An arginine sits on a helix of the target, a BolA-family transcriptional regulator from Roseibium hamelinense, in a site rich in basic side chains and histidines. Facing it is a helical minibinder of 90 residues. Every structure and binding outcome here is computed, and none is measured.

Target: MSVKKTIETKLQEQFAPVHLNVIDESENHRGHGGWREGGETHFRVQIASTAFDGMSRVNRHRAINDVLAQELQDGVHALAIEARSPDEPDTRIR

Starting binder: SIERVIRLFERLLGALVESGDEEGAPEIIKRELEAEGFEFTDEELERIMDEFERRARRLERRLRRRGDPRAPQVDRFFLLFHSLLLIQNQ

Predicted structure:
């Protein structure tokens, strides 16, 4: 199972998000499509869940990092997180 | 010290925008954070994240006003940097 799919599965199970988008930003010159995790080192996670209601930004990041600790050890170099409550205005600028 | 991590953030952000090398950024950030060995409390981390966001937002708005196509890199760097800092400070 790909790293992307593993991340998606874990986040869906733990947070039951109303929105989840896991983006592989390792982008590339993947003209190869070679079987490797070479493009699976940089992810952006956009997640909206009631699990984050009342949580600080630091604690939201920690909760997600804890769920994905194995992936962060195994090869994910970078995990950029956009975590919000579903009714929360998007406080991130564009 | 909070001031030191903020200066590091600004230095690396500026270098990223100038070079455009987003693929190399995680390794550079991790190396610099490991070399510094920052240790922060939760309260300090919240303050740091607020300051990172404010500085990233300011730069991004400046780049957008000038039509600079690198404005989205600022947001991605900000998220990347504080995510790596939080991992190190677990």
């Amino acid at each position: 199972m790909s790293v992307k799919k593993t991340i998606e599965t874990k986040l869906q199970e733990q947070f039951a998000p109303v929105h989840l988008n896991v983006i592989d930003e390792s982008e590339n010159h993947r003209g190869h499509g070679g079987w490797r995790e070479g493009g699976e080192t940089h992810f952006r996670v956009q997640i909206a869940s009631t699990a984050f209601d009342g949580m600080s930004r630091v604690n939201r990041h920690r909760a997600i990092n804890d769920v994905l600790a194995q992936e962060l050890q195994d090869g994910v170099h970078a995990l950029a997180i956009e975590a919000r409550s579903p009714d929360e205005p998007d406080t991130r600028i564009r | 010290s909070i001031e030191r991590v903020i200066r590091l953030f600004e230095r690396l952000l500026g270098a990223l925008v100038e070079s455009g090398d987003e693929e190399g950024a995680p390794e550079i950030i991790k190396r610099e954070l490991e070399a510094e060995g920052f240790e922060f409390t939760d309260e300090e981390l919240e303050r740091i994240m607020d300051e990172f966001e404010r500085r990233a937002r300011r730069l991004e708005r400046r780049l957008r006003r000038r039509g600079d196509p690198r404005a989205p890199q600022v947001d991605r760097f900000f998220l990347l940097f504080h995510s790596l800092l939080l991992i190190q400070n677990q």

Each trial makes substitutions in the parent, the best binder so far, which stays in place unless a variant replaces it. Residues are the binder's unless marked as the target's.

Q: Do K30→D and L84→Y make a better binder?

A: No, a worse one is predicted. K30 on helix 2 hydrogen-bonds to target H77, which L84 on helix 4 only grazes. The variant cannot be placed reliably, but a short aspartate may lack lysine's reach.

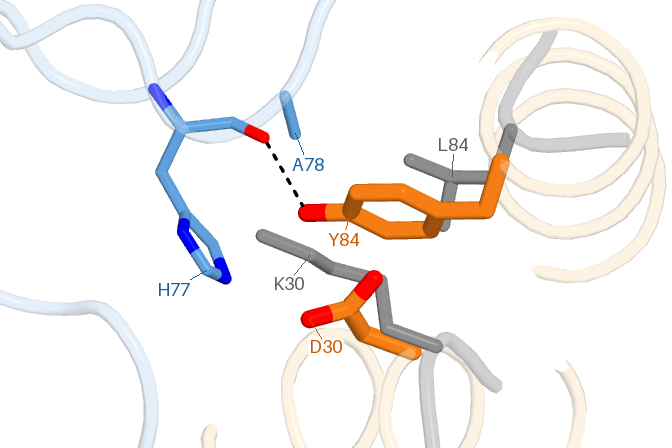
K30→D and L84→Y near target H77 and A78, with old side chains gray, new ones orange and target residues blue. Dashes in these pictures mark polar contacts in a single prediction; the text goes by what most predictions agree on, which may be fewer bonds.

Q: Would K30→E with L79→R hurt the binder's grip?

A: Yes, predicted binding weakens greatly. Besides K30's hydrogen bond, the parent has L79 on helix 4 resting against target E82 and R92. The variant's pose is uncertain, though arginine might be repelled by target R92.

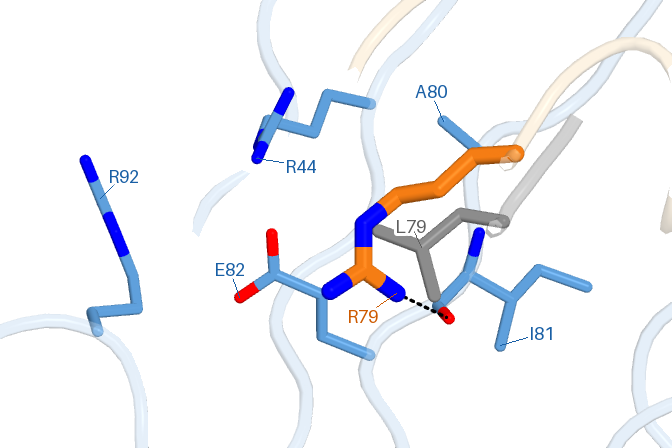
L79→R near target R44, E82 and R92.

Q: Is the E46→N, R76→Q variant a weaker or stronger partner?

A: Weaker, the prediction suggests. E46 on helix 3 hydrogen-bonds to target S56 and the backbone of target V58, while R76 on helix 4 brushes target R44. Without a dependable pose, the cause stays open.

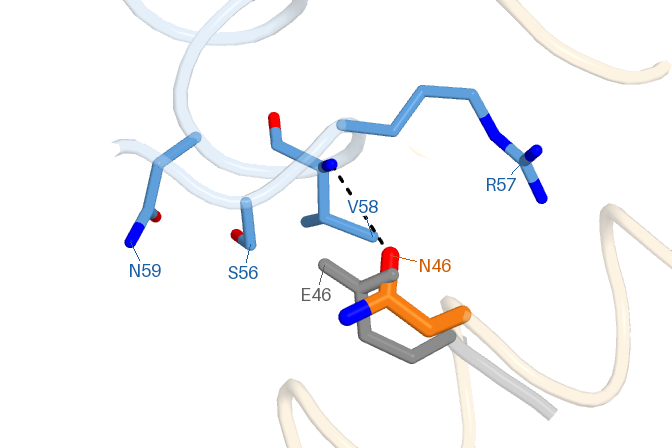
E46→N near target S56, R57 and V58.

Q: Would passing over E23→N with L79→A mean missing a better binder?

A: Yes, predicted binding improves, and this becomes the parent. E23 on helix 2 has no steady contact, whereas asparagine lies against target H29 and hydrogen-bonds to target H32. A79 keeps target E82 but gives up R92, and H82 gains a hydrogen bond to target H61. Either substitution could be responsible.

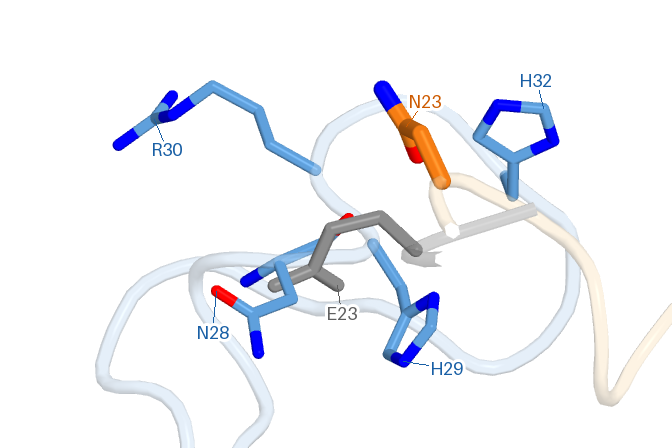
E23→N near target H29 and H32, with the old binder overlaid on the new pose.

Q: Does E53→Q with E60→R retain, exceed or fall short of the parent's binding?

A: It falls far short in the prediction. On helix 3, R60 packs against target I93, which glutamate only skims, but neutral Q53 loses the salt bridge to target R57. Making the binder more positive probably suits this basic surface poorly.

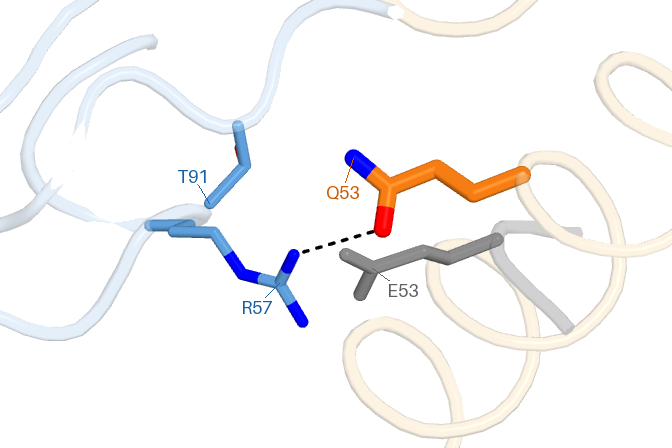
E53→Q near target R57 and T91.

Q: What happens to binding with D75→S and S83→A?

A: It is predicted to weaken. On helix 4, serine gives up D75's packing against target R92 and I93. Alanine has no hydroxyl to continue S83's hydrogen bond to the backbone of target I81. Both losses may matter.

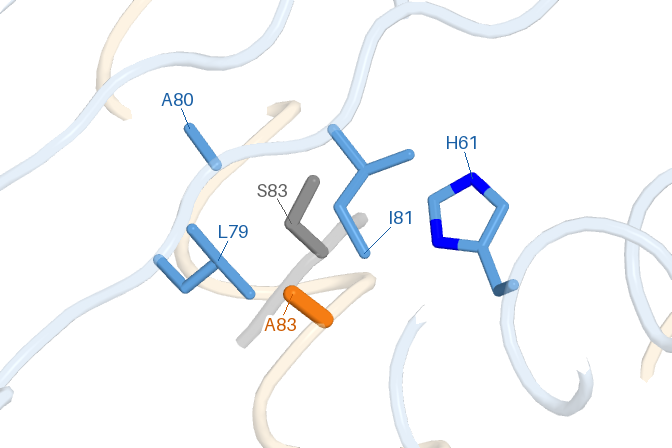
S83→A near target H61, L79 and I81.

Q: Do N23→E and K30→E improve the binder?

A: No, it is predicted to be much worse. N23's hold on target H29 and H32 fades to a glancing touch, and E30 loses lysine's hydrogen bonds to target H77. Helix 2 seems to loosen, as P26 also leaves target A78.

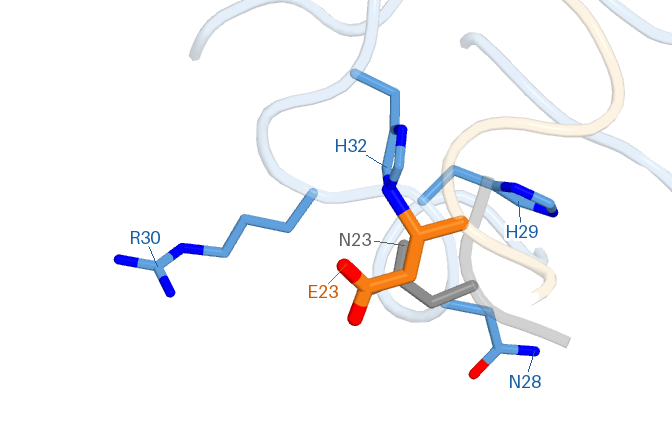
N23→E near target N28, H29 and H32.

Q: Would A79→V with I87→M weaken the grip?

A: No, the predicted grip improves, and both are carried forward. Valine adds target A80 to alanine's contact with E82, perhaps filling spare room. M87 on helix 4 meets target N65 and L72, just as isoleucine does. The gain comes despite H82 leaving target H61.

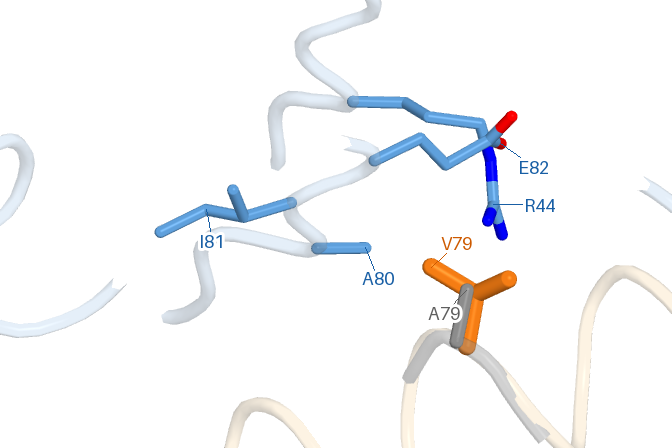
A79→V near target A80 and E82.

Q: Is the D75→E, L86→R variant stronger or weaker?

A: Far weaker, by prediction, and with no trustworthy pose. In the parent, D75 packs against target R92 close to the like-charged target E82, and L86 on helix 4 covers target V58 and H61. A charge on that partly nonpolar patch is plausibly costly, though the longer acid may contribute.

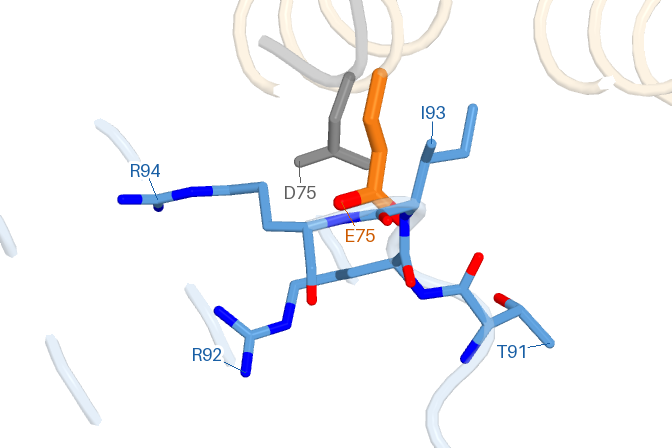
D75→E near target R92 and I93, with the variant overlaid on the parent's pose.

Q: Would skipping N23→E with V79→L forfeit a better binder?

A: No, predicted binding declines steeply. Both restore starting residues. E23 still touches the target's histidines but loses asparagine's hydrogen bond to H32. Leucine keeps target E82 but not A80, so the shorter side chains may simply fit better.

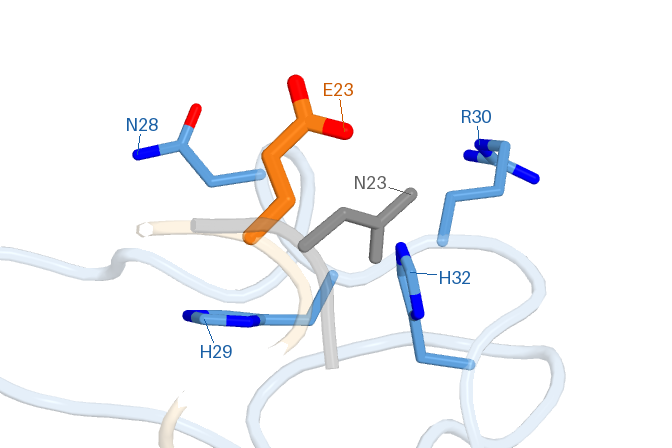
N23→E near target N28, H29 and H32.

Q: Does E46→N with R57→Q match, exceed or trail the parent?

A: It roughly matches it in the prediction, and the parent stays. N46 keeps its packing on target V58 but loses glutamate's hydrogen bonds and salt bridge to target R57. The binder's own R57, on helix 3, packs against target I93, which glutamine scarcely reaches. Shedding a positive charge might offset these losses, but the contacts do not explain the tie.

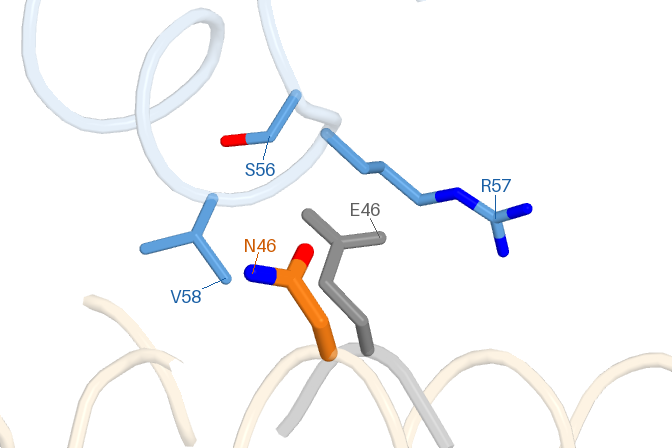
E46→N near target S56, R57 and V58.

Q: How does binding respond to D50→Q and F78→Y?

A: It gets weaker in the model. F78 on helix 4 has no steady contact, while tyrosine hydrogen-bonds to target R57. On helix 3, however, Q50 loses the salt bridge to that arginine. A neutral hydrogen bond may be a poor trade for a charge pair.

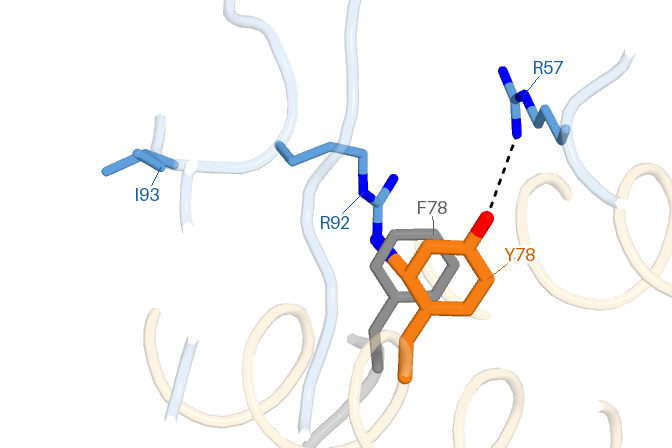
F78→Y near target R57, R92 and I93.

Q: Do N23→R and S83→Q make a better binder?

A: No, a far worse one is expected. R23 lies along target N28, H29 and H32 without the hydrogen bond to H32. Q83 hydrogen-bonds to target H61 and N65 in place of the I81 backbone. The bulkier residues may displace helix 2, since G24, P26 and E27 lose contacts.

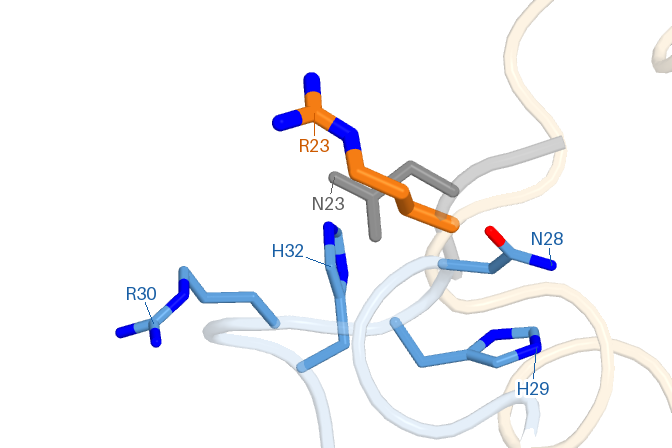
N23→R near target N28, H29 and H32.

Q: Would M49→Y with L86→I hurt the grip?

A: No, it is predicted to help, giving a new parent. Y49 on helix 3 packs against target R57 as methionine does, and I86 keeps target V58 and H61. N89's backbone gains a hydrogen bond to target R62, while N23 loses its bond to target H32. A flat ring may suit arginine well, but the contacts leave the gain unclear.

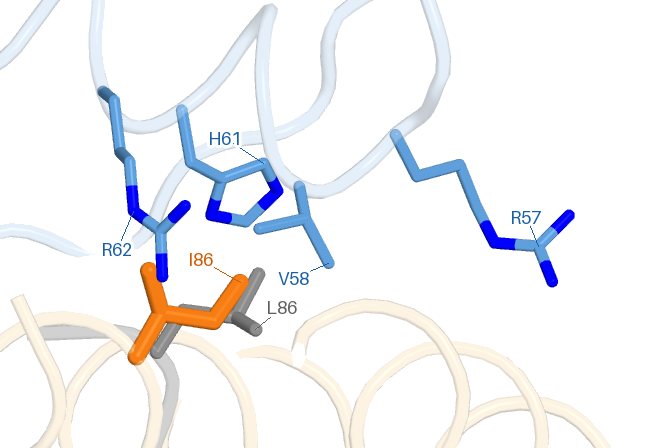
L86→I near target V58 and H61.

Q: Is the V5→A, E27→D variant a weaker or stronger partner?

A: Stronger, the prediction suggests, and both are kept. Position 5 on helix 1 makes no steady contact either way. On helix 2, aspartate retains the hydrogen bond to target H77 and trades the one to target H42 for the backbone of target G33, packing against that loop. The shorter acid is the likelier cause, though it is not tested alone.

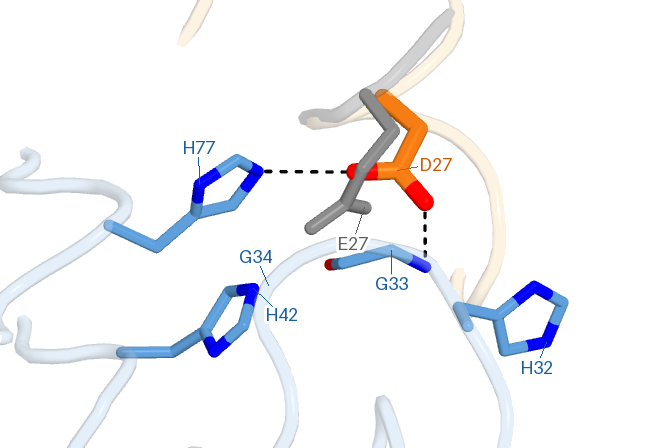
E27→D near target H32, G33, H42 and H77.

Q: Would leaving out E46→Q with P72→S mean missing a better binder?

A: No, predicted binding drops sharply. Q46 hydrogen-bonds to target S56 but loses the salt bridge to target R57, as does the nearby D50. On helix 4, serine abandons proline's packing against target R94. Since an amide at 46 is tolerated alongside R57→Q, the lost charge may not be the whole story.

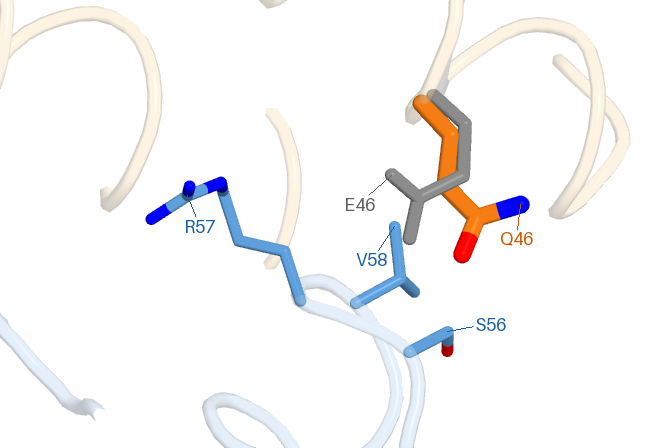
E46→Q near target S56, R57 and V58.

Q: Does D21→E with S83→D retain, exceed or fall short of the parent's binding?

A: It falls far short, as modelled. Loop position 21 has no steady contact before or after. D83 keeps the bond to the target's I81 backbone and adds bonds to target H61 and R57, yet D75 loses its salt bridge to target R92 and L80 leaves target A80. Burying a charge may cost more than the new bonds repay.

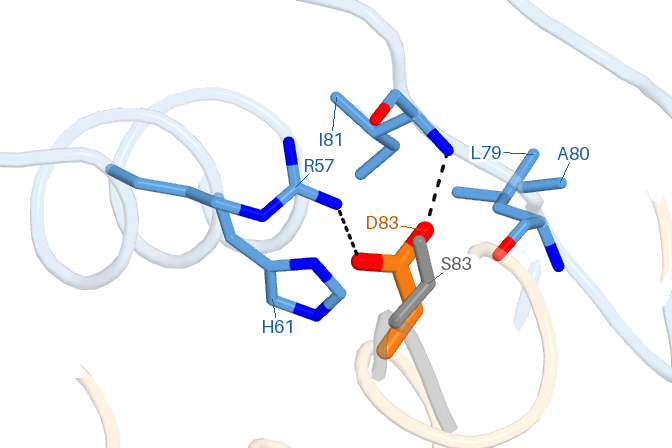
S83→D near target R57, H61 and I81.

Q: What happens with Y49→Q and R76→D?

A: Predicted binding becomes much weaker. Q49 hydrogen-bonds to target R57 but loses tyrosine's bond to target R92. D76 relieves the like-charge pairing with target R44, only to meet another with target E82. P72 and V79 also lose contacts, suggesting that helix 4 shifts.

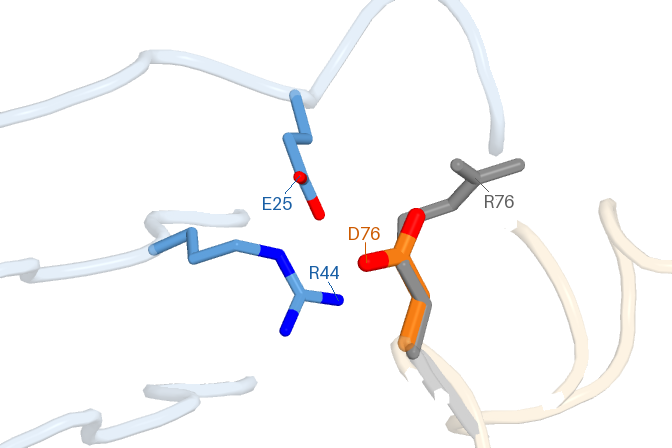
R76→D near target E25 and R44.

Q: Do P72→G and M87→R improve the binder?

A: No, a worse one is predicted. Glycine has no ring to rest against target R94. R87 loses target N65 and puts a charged side chain against nonpolar target L72. Either could account for the decline.

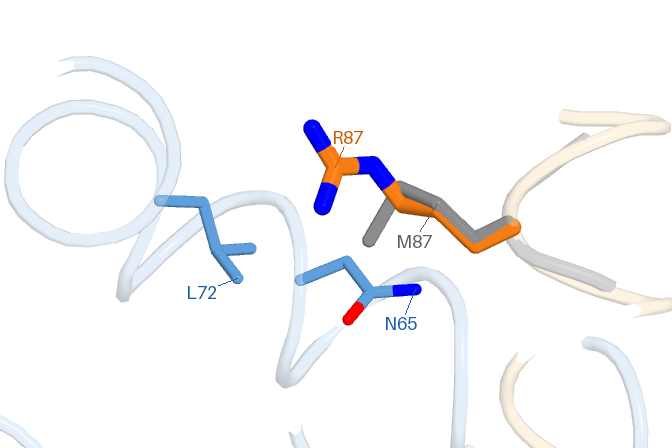
M87→R near target N65 and L72.

The best design carries V5→A, E23→N, E27→D, M49→Y, L79→V, L86→I and I87→M. It has a confidently modelled interface and is predicted to bind far better than the starting binder.

Final binder: SIERAIRLFERLLGALVESGDENGAPDIIKRELEAEGFEFTDEELERIYDEFERRARRLERRLRRRGDPRAPQVDRFFVLFHSLLIMQNQ

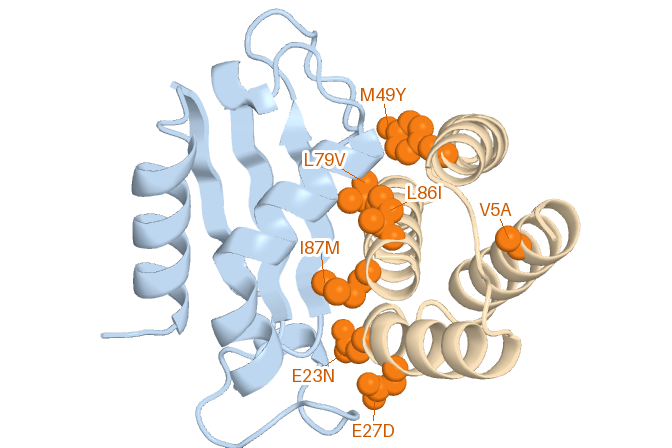
The final complex, with the target pale blue, the binder pale orange and side chains that differ from the start as orange spheres.

Because substitutions come in pairs, the preferences at single positions are inferences. On helix 2, the predictions favor a neutral amide at 23 beside target N28, H29 and H32, a short acid at 27 by target G33, and lysine at 30 for target H77. On helix 3, they favor acids at 46, 50 and 53 and tyrosine at 49 around target R57, with D42 pairing with target R62. On helix 4, they favor P72 and D75 along the target's tail, a small serine at 83 for the target's I81 backbone, and nonpolar residues elsewhere: V79 on target A80, I86 on target V58 and H61, and M87 on target L72.

The predictions disfavor acids at 23 and 30, arginine at 23, 79, 86 or 87, and replacing S83, even when the replacement makes more contacts.